The target is a type II toxin-antitoxin system RelE/ParE family toxin from Nocardiopsis rhodophaea.

Target sequence: MSDDNPIVYHVAYDSLARKELSRLDKSSARRVHAAVLALAKDPRPRGCRQLKGYPGMWRSRVGGYRVVYRIDDGRLTVLALRVAHRREVFRKY

Starting nanobody, numbered sequentially along its chain: QVQLVESGGGLVQAGGSLRLSCAASGSNIFLYDVGWYRQAPGKQREVVATSTLDGRTNYADSVKGRFTISRDNDKNTVDLQMNNLKPEDTADYYCRARESSPEVRSRNYWGQGTQVTVSS

In silico complex, binder last:
């Protein structure tokens, strides 16, 4: 007997990330959404970085945008926390 | 704030098909868990079909194999294909969008509904 199924994380959006995505043009929001969904199977993709001073929190680039997200390996969840243009400064992250 | 408007209801003979559509505006529907619900006269509203934003679907036992929920993110719609309709499917049908947040109380958004009548 073999367990060949990959580990798949559940994906959700924090209220702020959802609001930030709703401000983007539709094609940009779709590209960011697709990248966030891809975290379900690969929560630490090539080029992601852990946020210093924030355990379990990561950032990744999606085109001209930055996504900040939380990984919980025990619950197998990825929660998208922030989405902003790369040149914008997050006041908290 | 997402606003939802259902369409596609009407009168159909048993064994027929209908396609309901839920048009979303004010936000992108792909950011939400969505579902179709129905309420027959004198009965409580019941779940028909749901689709989570990460692609999981569920159906009521009474509609499995006959109904299919689908999304069109380009058109910003959520559809319910209803095949092999039965008089028992007669109801007002409602679209729902729900914020999927594990940390905060989820908000629900409802459409006004569309009537489906299945004659025998």

Every structure and binding outcome here is a computed prediction, untested by experiment.

Do N28→R and L53→T weaken the nanobody's hold on the target? Yes, the predicted hold is much weaker. In the parent, the best design so far, N28 in CDR1 grazes target K26, while L53 in CDR2 rests against target Y13. The variant has no reliable placement, so charge repulsion and lost hydrophobic contact are only possible causes. The parent stays.

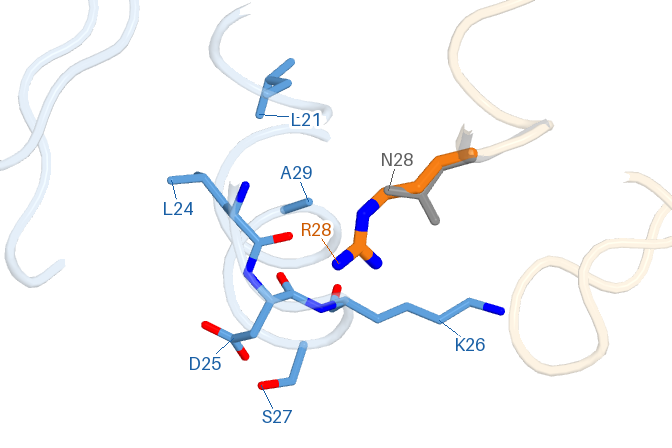
N28→R overlaid on the parent's pose near target L21, K26 and A29, with the old side chain gray, the new orange and target residues blue. Dashes in these pictures mark polar contacts in a single prediction; the description keeps to bonds found in a majority of the models.

With P102→M and E103→W in CDR3, does the binder hold on as well as before? No, it is predicted to hold far less well. Both original residues touch target L79, and E103 forms a salt bridge with target R70. Neither bulky replacement can supply that charge, and the variant, lacking a convincing pose, is dropped.

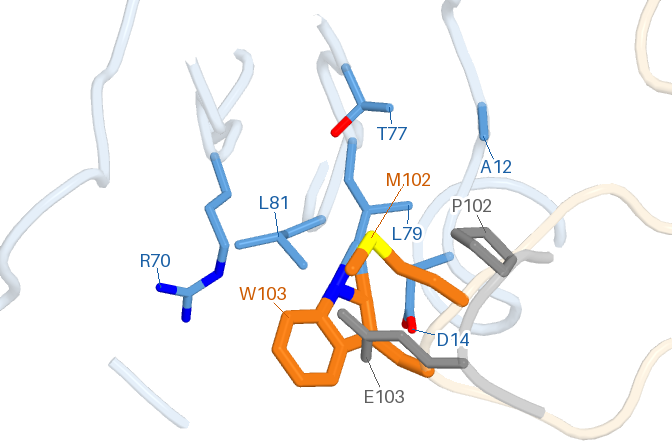
P102→M and E103→W beside target R70, T77 and L79.

Is the variant with L31→F and S100→N a poorer binder than the parent? Yes, far poorer in the prediction. L31 in CDR1 nestles among target Y13, R18 and L21, with S100 of CDR3 close by. A phenyl ring may crowd this spot, but no dependable pose confirms it. Neither change is kept.

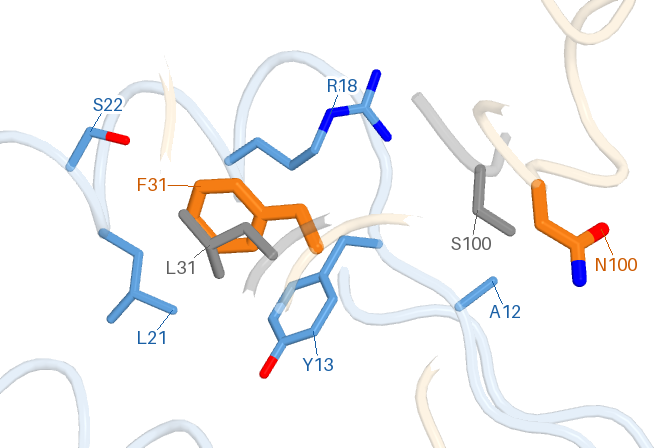
L31→F and S100→N near target Y13, R18 and L21.

Do Y32→E and R56→N leave binding intact? No, they severely impair predicted binding. The parent's Y32 lies against target R18, and its R56 against target H10. Glutamate might seem a natural partner for arginine, yet this pair of shorter side chains yields no trustworthy complex and is discarded.

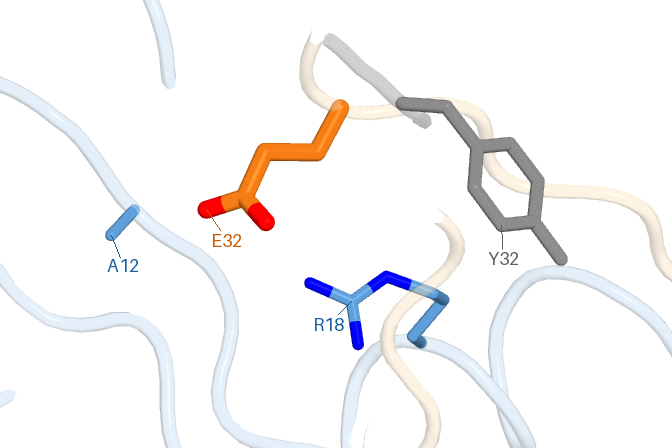
Y32→E overlaid on the parent's pose, with target A12 and R18.

Does the E99→Y variant retain less affinity than the parent? Yes, it is expected to retain far less. E99 in CDR3 touches target R18, whereas the variant cannot be placed with confidence. A negative charge beside that arginine probably matters, and E99 stays.

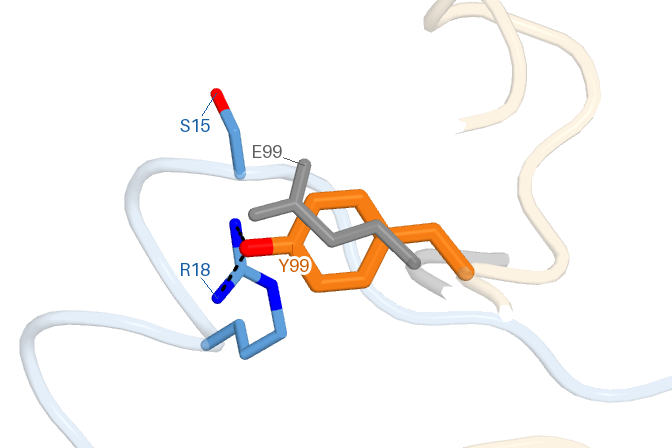
E99→Y beside target S15 and R18.

Do L53→K and E103→Q loosen the binder's hold? Yes, the modelled hold is greatly reduced. Lysine puts a charge where leucine meets target Y13, and glutamine removes the charge that pairs with target R70. Either could explain the lack of a settled pose, and both are rejected.

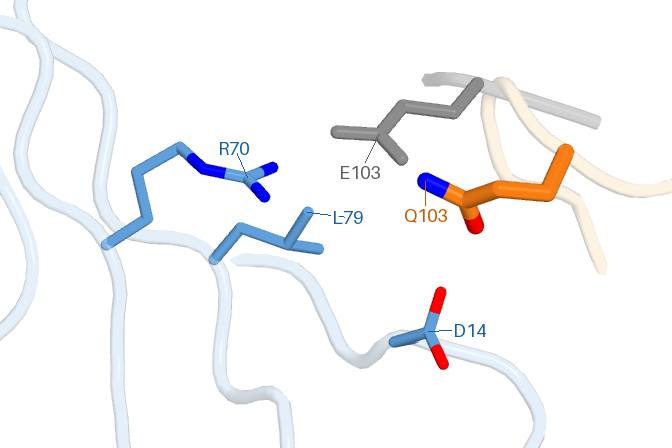
E103→Q overlaid on the parent's pose, with target D14, R70 and L79.

With L31→V and S101→N, does the binder still hold on as well? Yes, and it is predicted to hold far better. The smaller V31 keeps contact with target Y13 and R18 but gives up target L21 and a backbone hydrogen bond to R18. Where S101 only brushed the target, N101 hydrogen-bonds to target D14 and touches L79.

The pose shifts, and binder E99 gains a salt bridge with target R18, while binder F30 and L53 ease away from target R30 and Y13, respectively. The new polar contacts may explain the gain, though this step cannot separate the two changes. The variant becomes the parent.

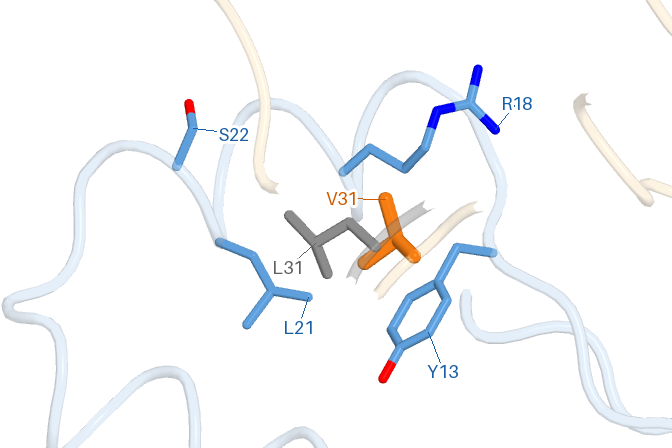
L31→V among target Y13, R18 and L21.

Is the variant with Y32→V and N101→D a poorer binder than this parent? Yes, it is computed to be much poorer. The binder sits differently: V32 meets target L51, Y54 and M57 instead of R18, and D101 finds no lasting partner. Repulsion between aspartate and target D14 may contribute. The parent stands.

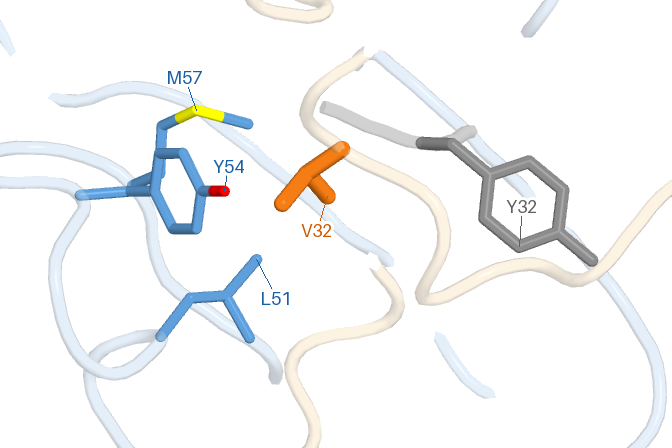
Y32→V with the old binder overlaid on the new pose, near target L51, Y54 and M57.

Does L53→I leave binding intact? Yes, and it improves predicted binding. L53 only skims target V11, A12, H33 and L37, whereas I53 settles against target V11 and Y13. Isoleucine is similarly hydrophobic but branches nearer the backbone, which seems to fit this patch better. The change is carried forward.

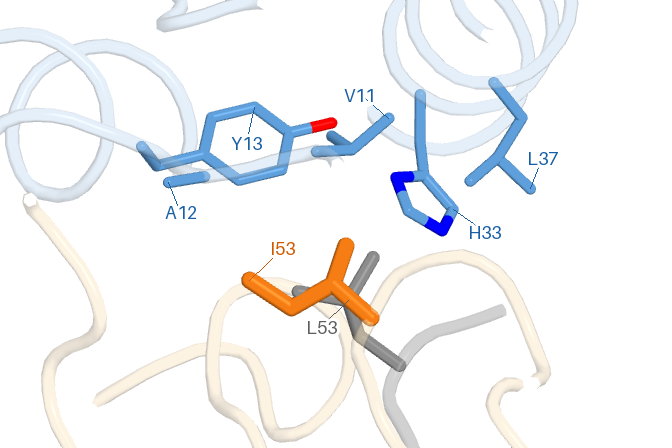
L53→I near target V11, Y13, H33 and L37.

Does the variant with Y32→W and E103→L retain less affinity? Yes, its predicted affinity is lower. W32 still lies against target R18, but L103 leaves target R70 and L79 for R75, and binder N101 loses its bond to target D14. The missing salt bridge and hydrogen bond are plausible causes. Both changes are dropped.

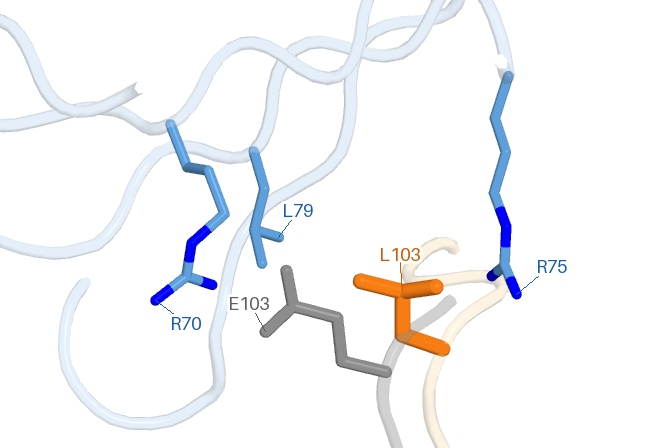
E103→L near target R70, R75 and L79.

Does S100→D reduce the binder's hold? Yes, the predicted hold is weaker. S100 touches target A12, while D100 hydrogen-bonds to target H10. Binder V31 also gains a backbone bond to target R18, but I53 loses target V11. The added bonds apparently do not repay the disturbed fit, so serine stays.

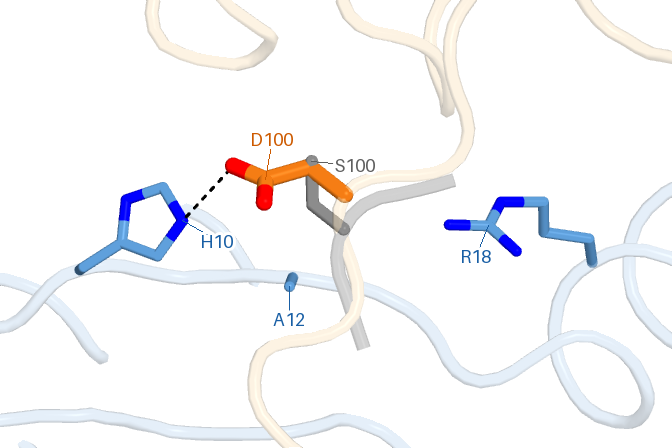
S100→D near target H10, A12 and R18.

Does the N101→R variant hold on as well as before? No, it is modelled as holding far less well. Arginine keeps neither of asparagine's contacts with target D14 and L79, and binder E103 loses its close fit against target R70 and L79. Although its charge complements D14, arginine is probably too long here. N101 remains.

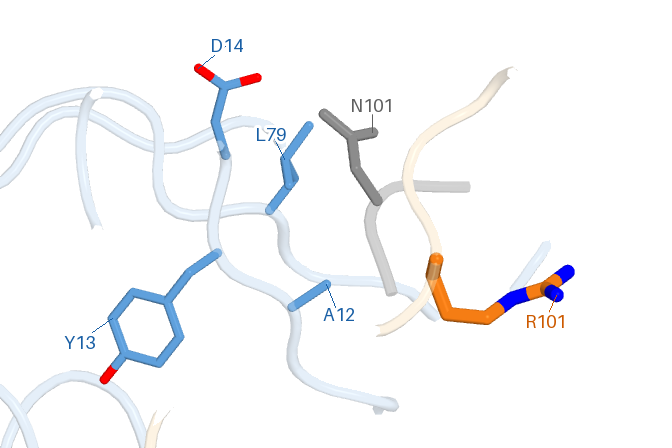
N101→R beside target Y13, D14 and L79.

Is the variant with F30→Y and P102→L a poorer binder? Yes, it is predicted to be poorer. In CDR1, Y30 keeps target H33 but trades A29 for L21. L102 presses on target A12, T77 and L79, which proline only grazed. However, binder N101 and E103 both lose target L79, and the bond to target D14 goes. Closer contact at one position may cost its neighbours more, and the parent is retained.

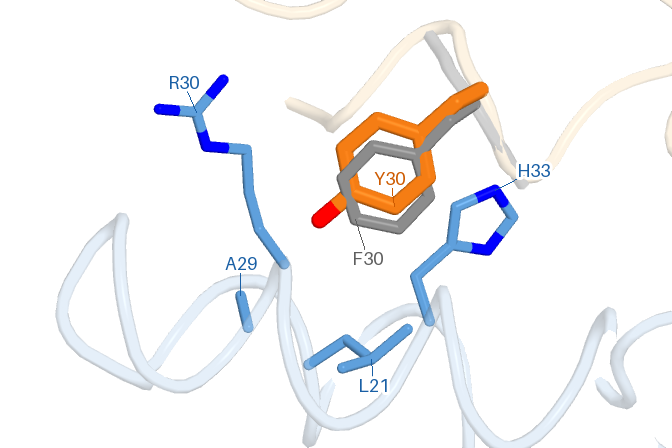
F30→Y among target L21, A29 and H33.

Does R56→W in CDR2 leave binding intact? No, it impairs predicted binding. The parent's R56 hydrogen-bonds to target H10 and the backbone of V8. Tryptophan makes no persistent contact, and binder I53 slips off target V11. The ring presumably cannot match arginine's reach and hydrogen-bond donors, so R56 stays.

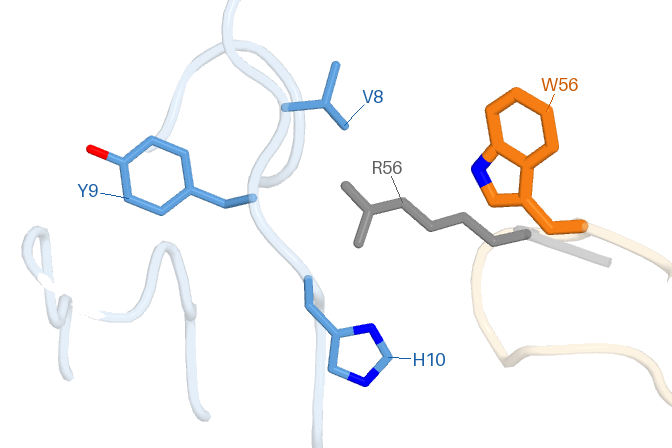
R56→W beside target V8, Y9 and H10.

Does the variant with N28→T and R56→Q retain less affinity? Yes, far less is predicted. T28 turns a glancing contact with target S22 into a backbone hydrogen bond, and binder S27 and F30 gain contacts with target S22 and L21, respectively. But Q56 loses target V8 and H10, and I53 again leaves target V11. The CDR2 losses seem to dominate, and neither change survives.

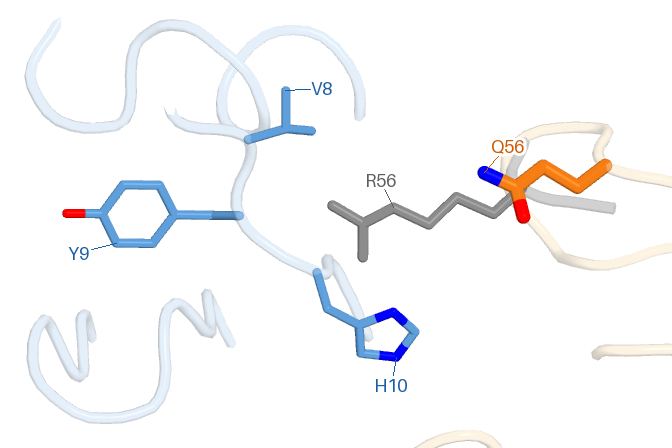
R56→Q beside target V8, Y9 and H10.

Do F30→L and Y32→R weaken the hold? Yes, the computed hold falls sharply. They remove the rings that meet target A29, H33 and R18, and put a positive charge near that arginine. With no credible pose, the blame cannot be divided. The parent stays.

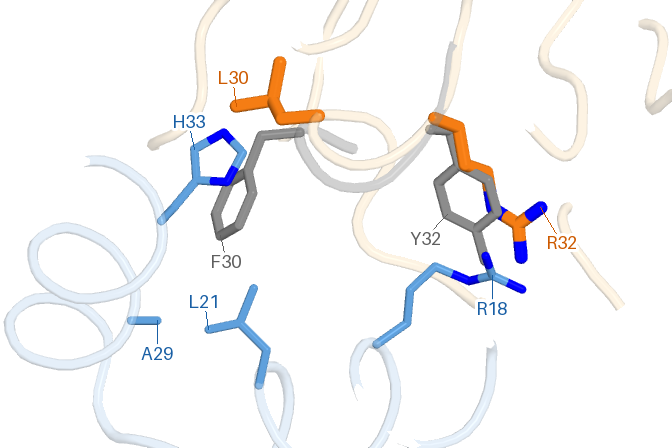
F30→L and Y32→R near target R18, A29 and H33.

With Y32→V and E103→M, does the binder hold on as well as before? No, the predicted grip is far weaker. In a different pose, V32 meets target A12 instead of R18, and M103 meets target R30 and H33 instead of R70 and L79. The ring and the salt bridge may help orient the binder, and both are retained.

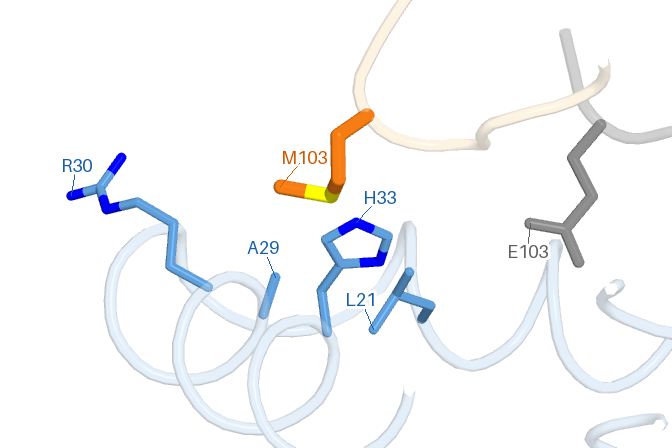
E103→M with the old binder overlaid on the new pose, near target R30 and H33.

Is the variant with S27→R and D54→Q a poorer binder than the parent? No, it is predicted to be better. In CDR1, S27 has no stable partner, whereas R27 lies along target R18 and K19 despite their like charges. In CDR2, Q54 keeps aspartate's hydrogen bond to the backbone of target V11, adds one to that of Y9 and touches H10, although binder I53 loses target V11. Glutamine's extra length and donor group plausibly suit this stretch of backbone, but the step isolates neither change. Both are kept.

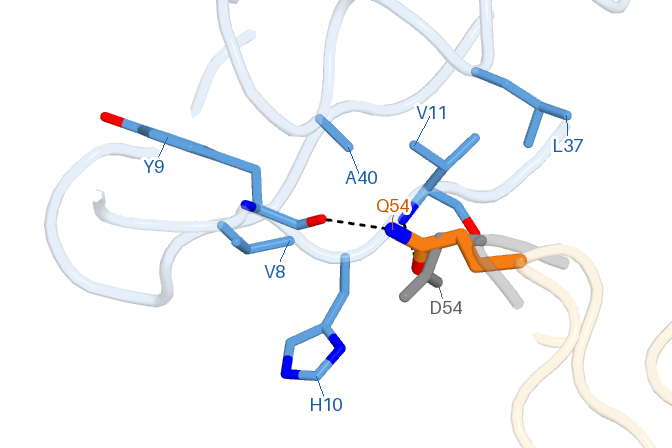
D54→Q beside target Y9, H10 and V11.

The best design overall carries S27→R, L31→V, L53→I, D54→Q and S101→N, and is predicted to bind far better than the start, with a confidently modelled interface.

Final sequence: QVQLVESGGGLVQAGGSLRLSCAASGRNIFVYDVGWYRQAPGKQREVVATSTIQGRTNYADSVKGRFTISRDNDKNTVDLQMNNLKPEDTADYYCRARESNPEVRSRNYWGQGTQVTVSS

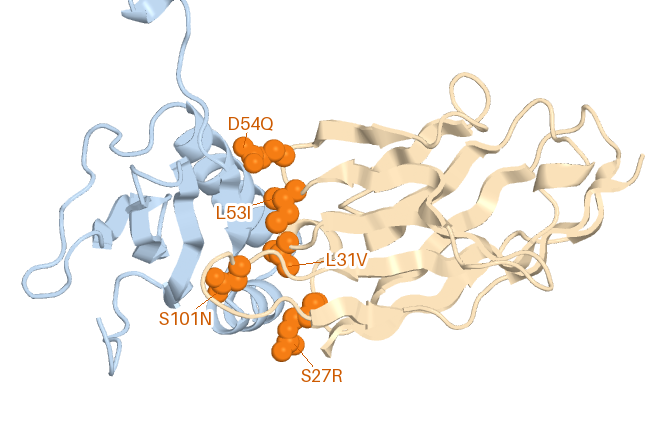
The final complex, with the target pale blue, the binder pale orange and side chains that differ from the start as orange spheres.

The predictions favor acidic binder residues facing the target's arginines: E99 at R18, E103 at R70 and framework D74 at R30. They also favor compact hydrophobic side chains at binder positions 31 and 53 against target Y13, with the rings of F30 and Y32 retained nearby. Amides suit two polar sites, with N101 bonding to target D14 and Q54 to the backbone of target Y9 and V11, although each arrived with a partner change, V31 and R27 respectively. Arginine is the preferred residue tried at 56, even though it is not among the final contacts.

The predictions argue against removing the charge at binder position 99 or 103, placing a charge at 101 or an acid at 100, and adding contacts that displace existing ones.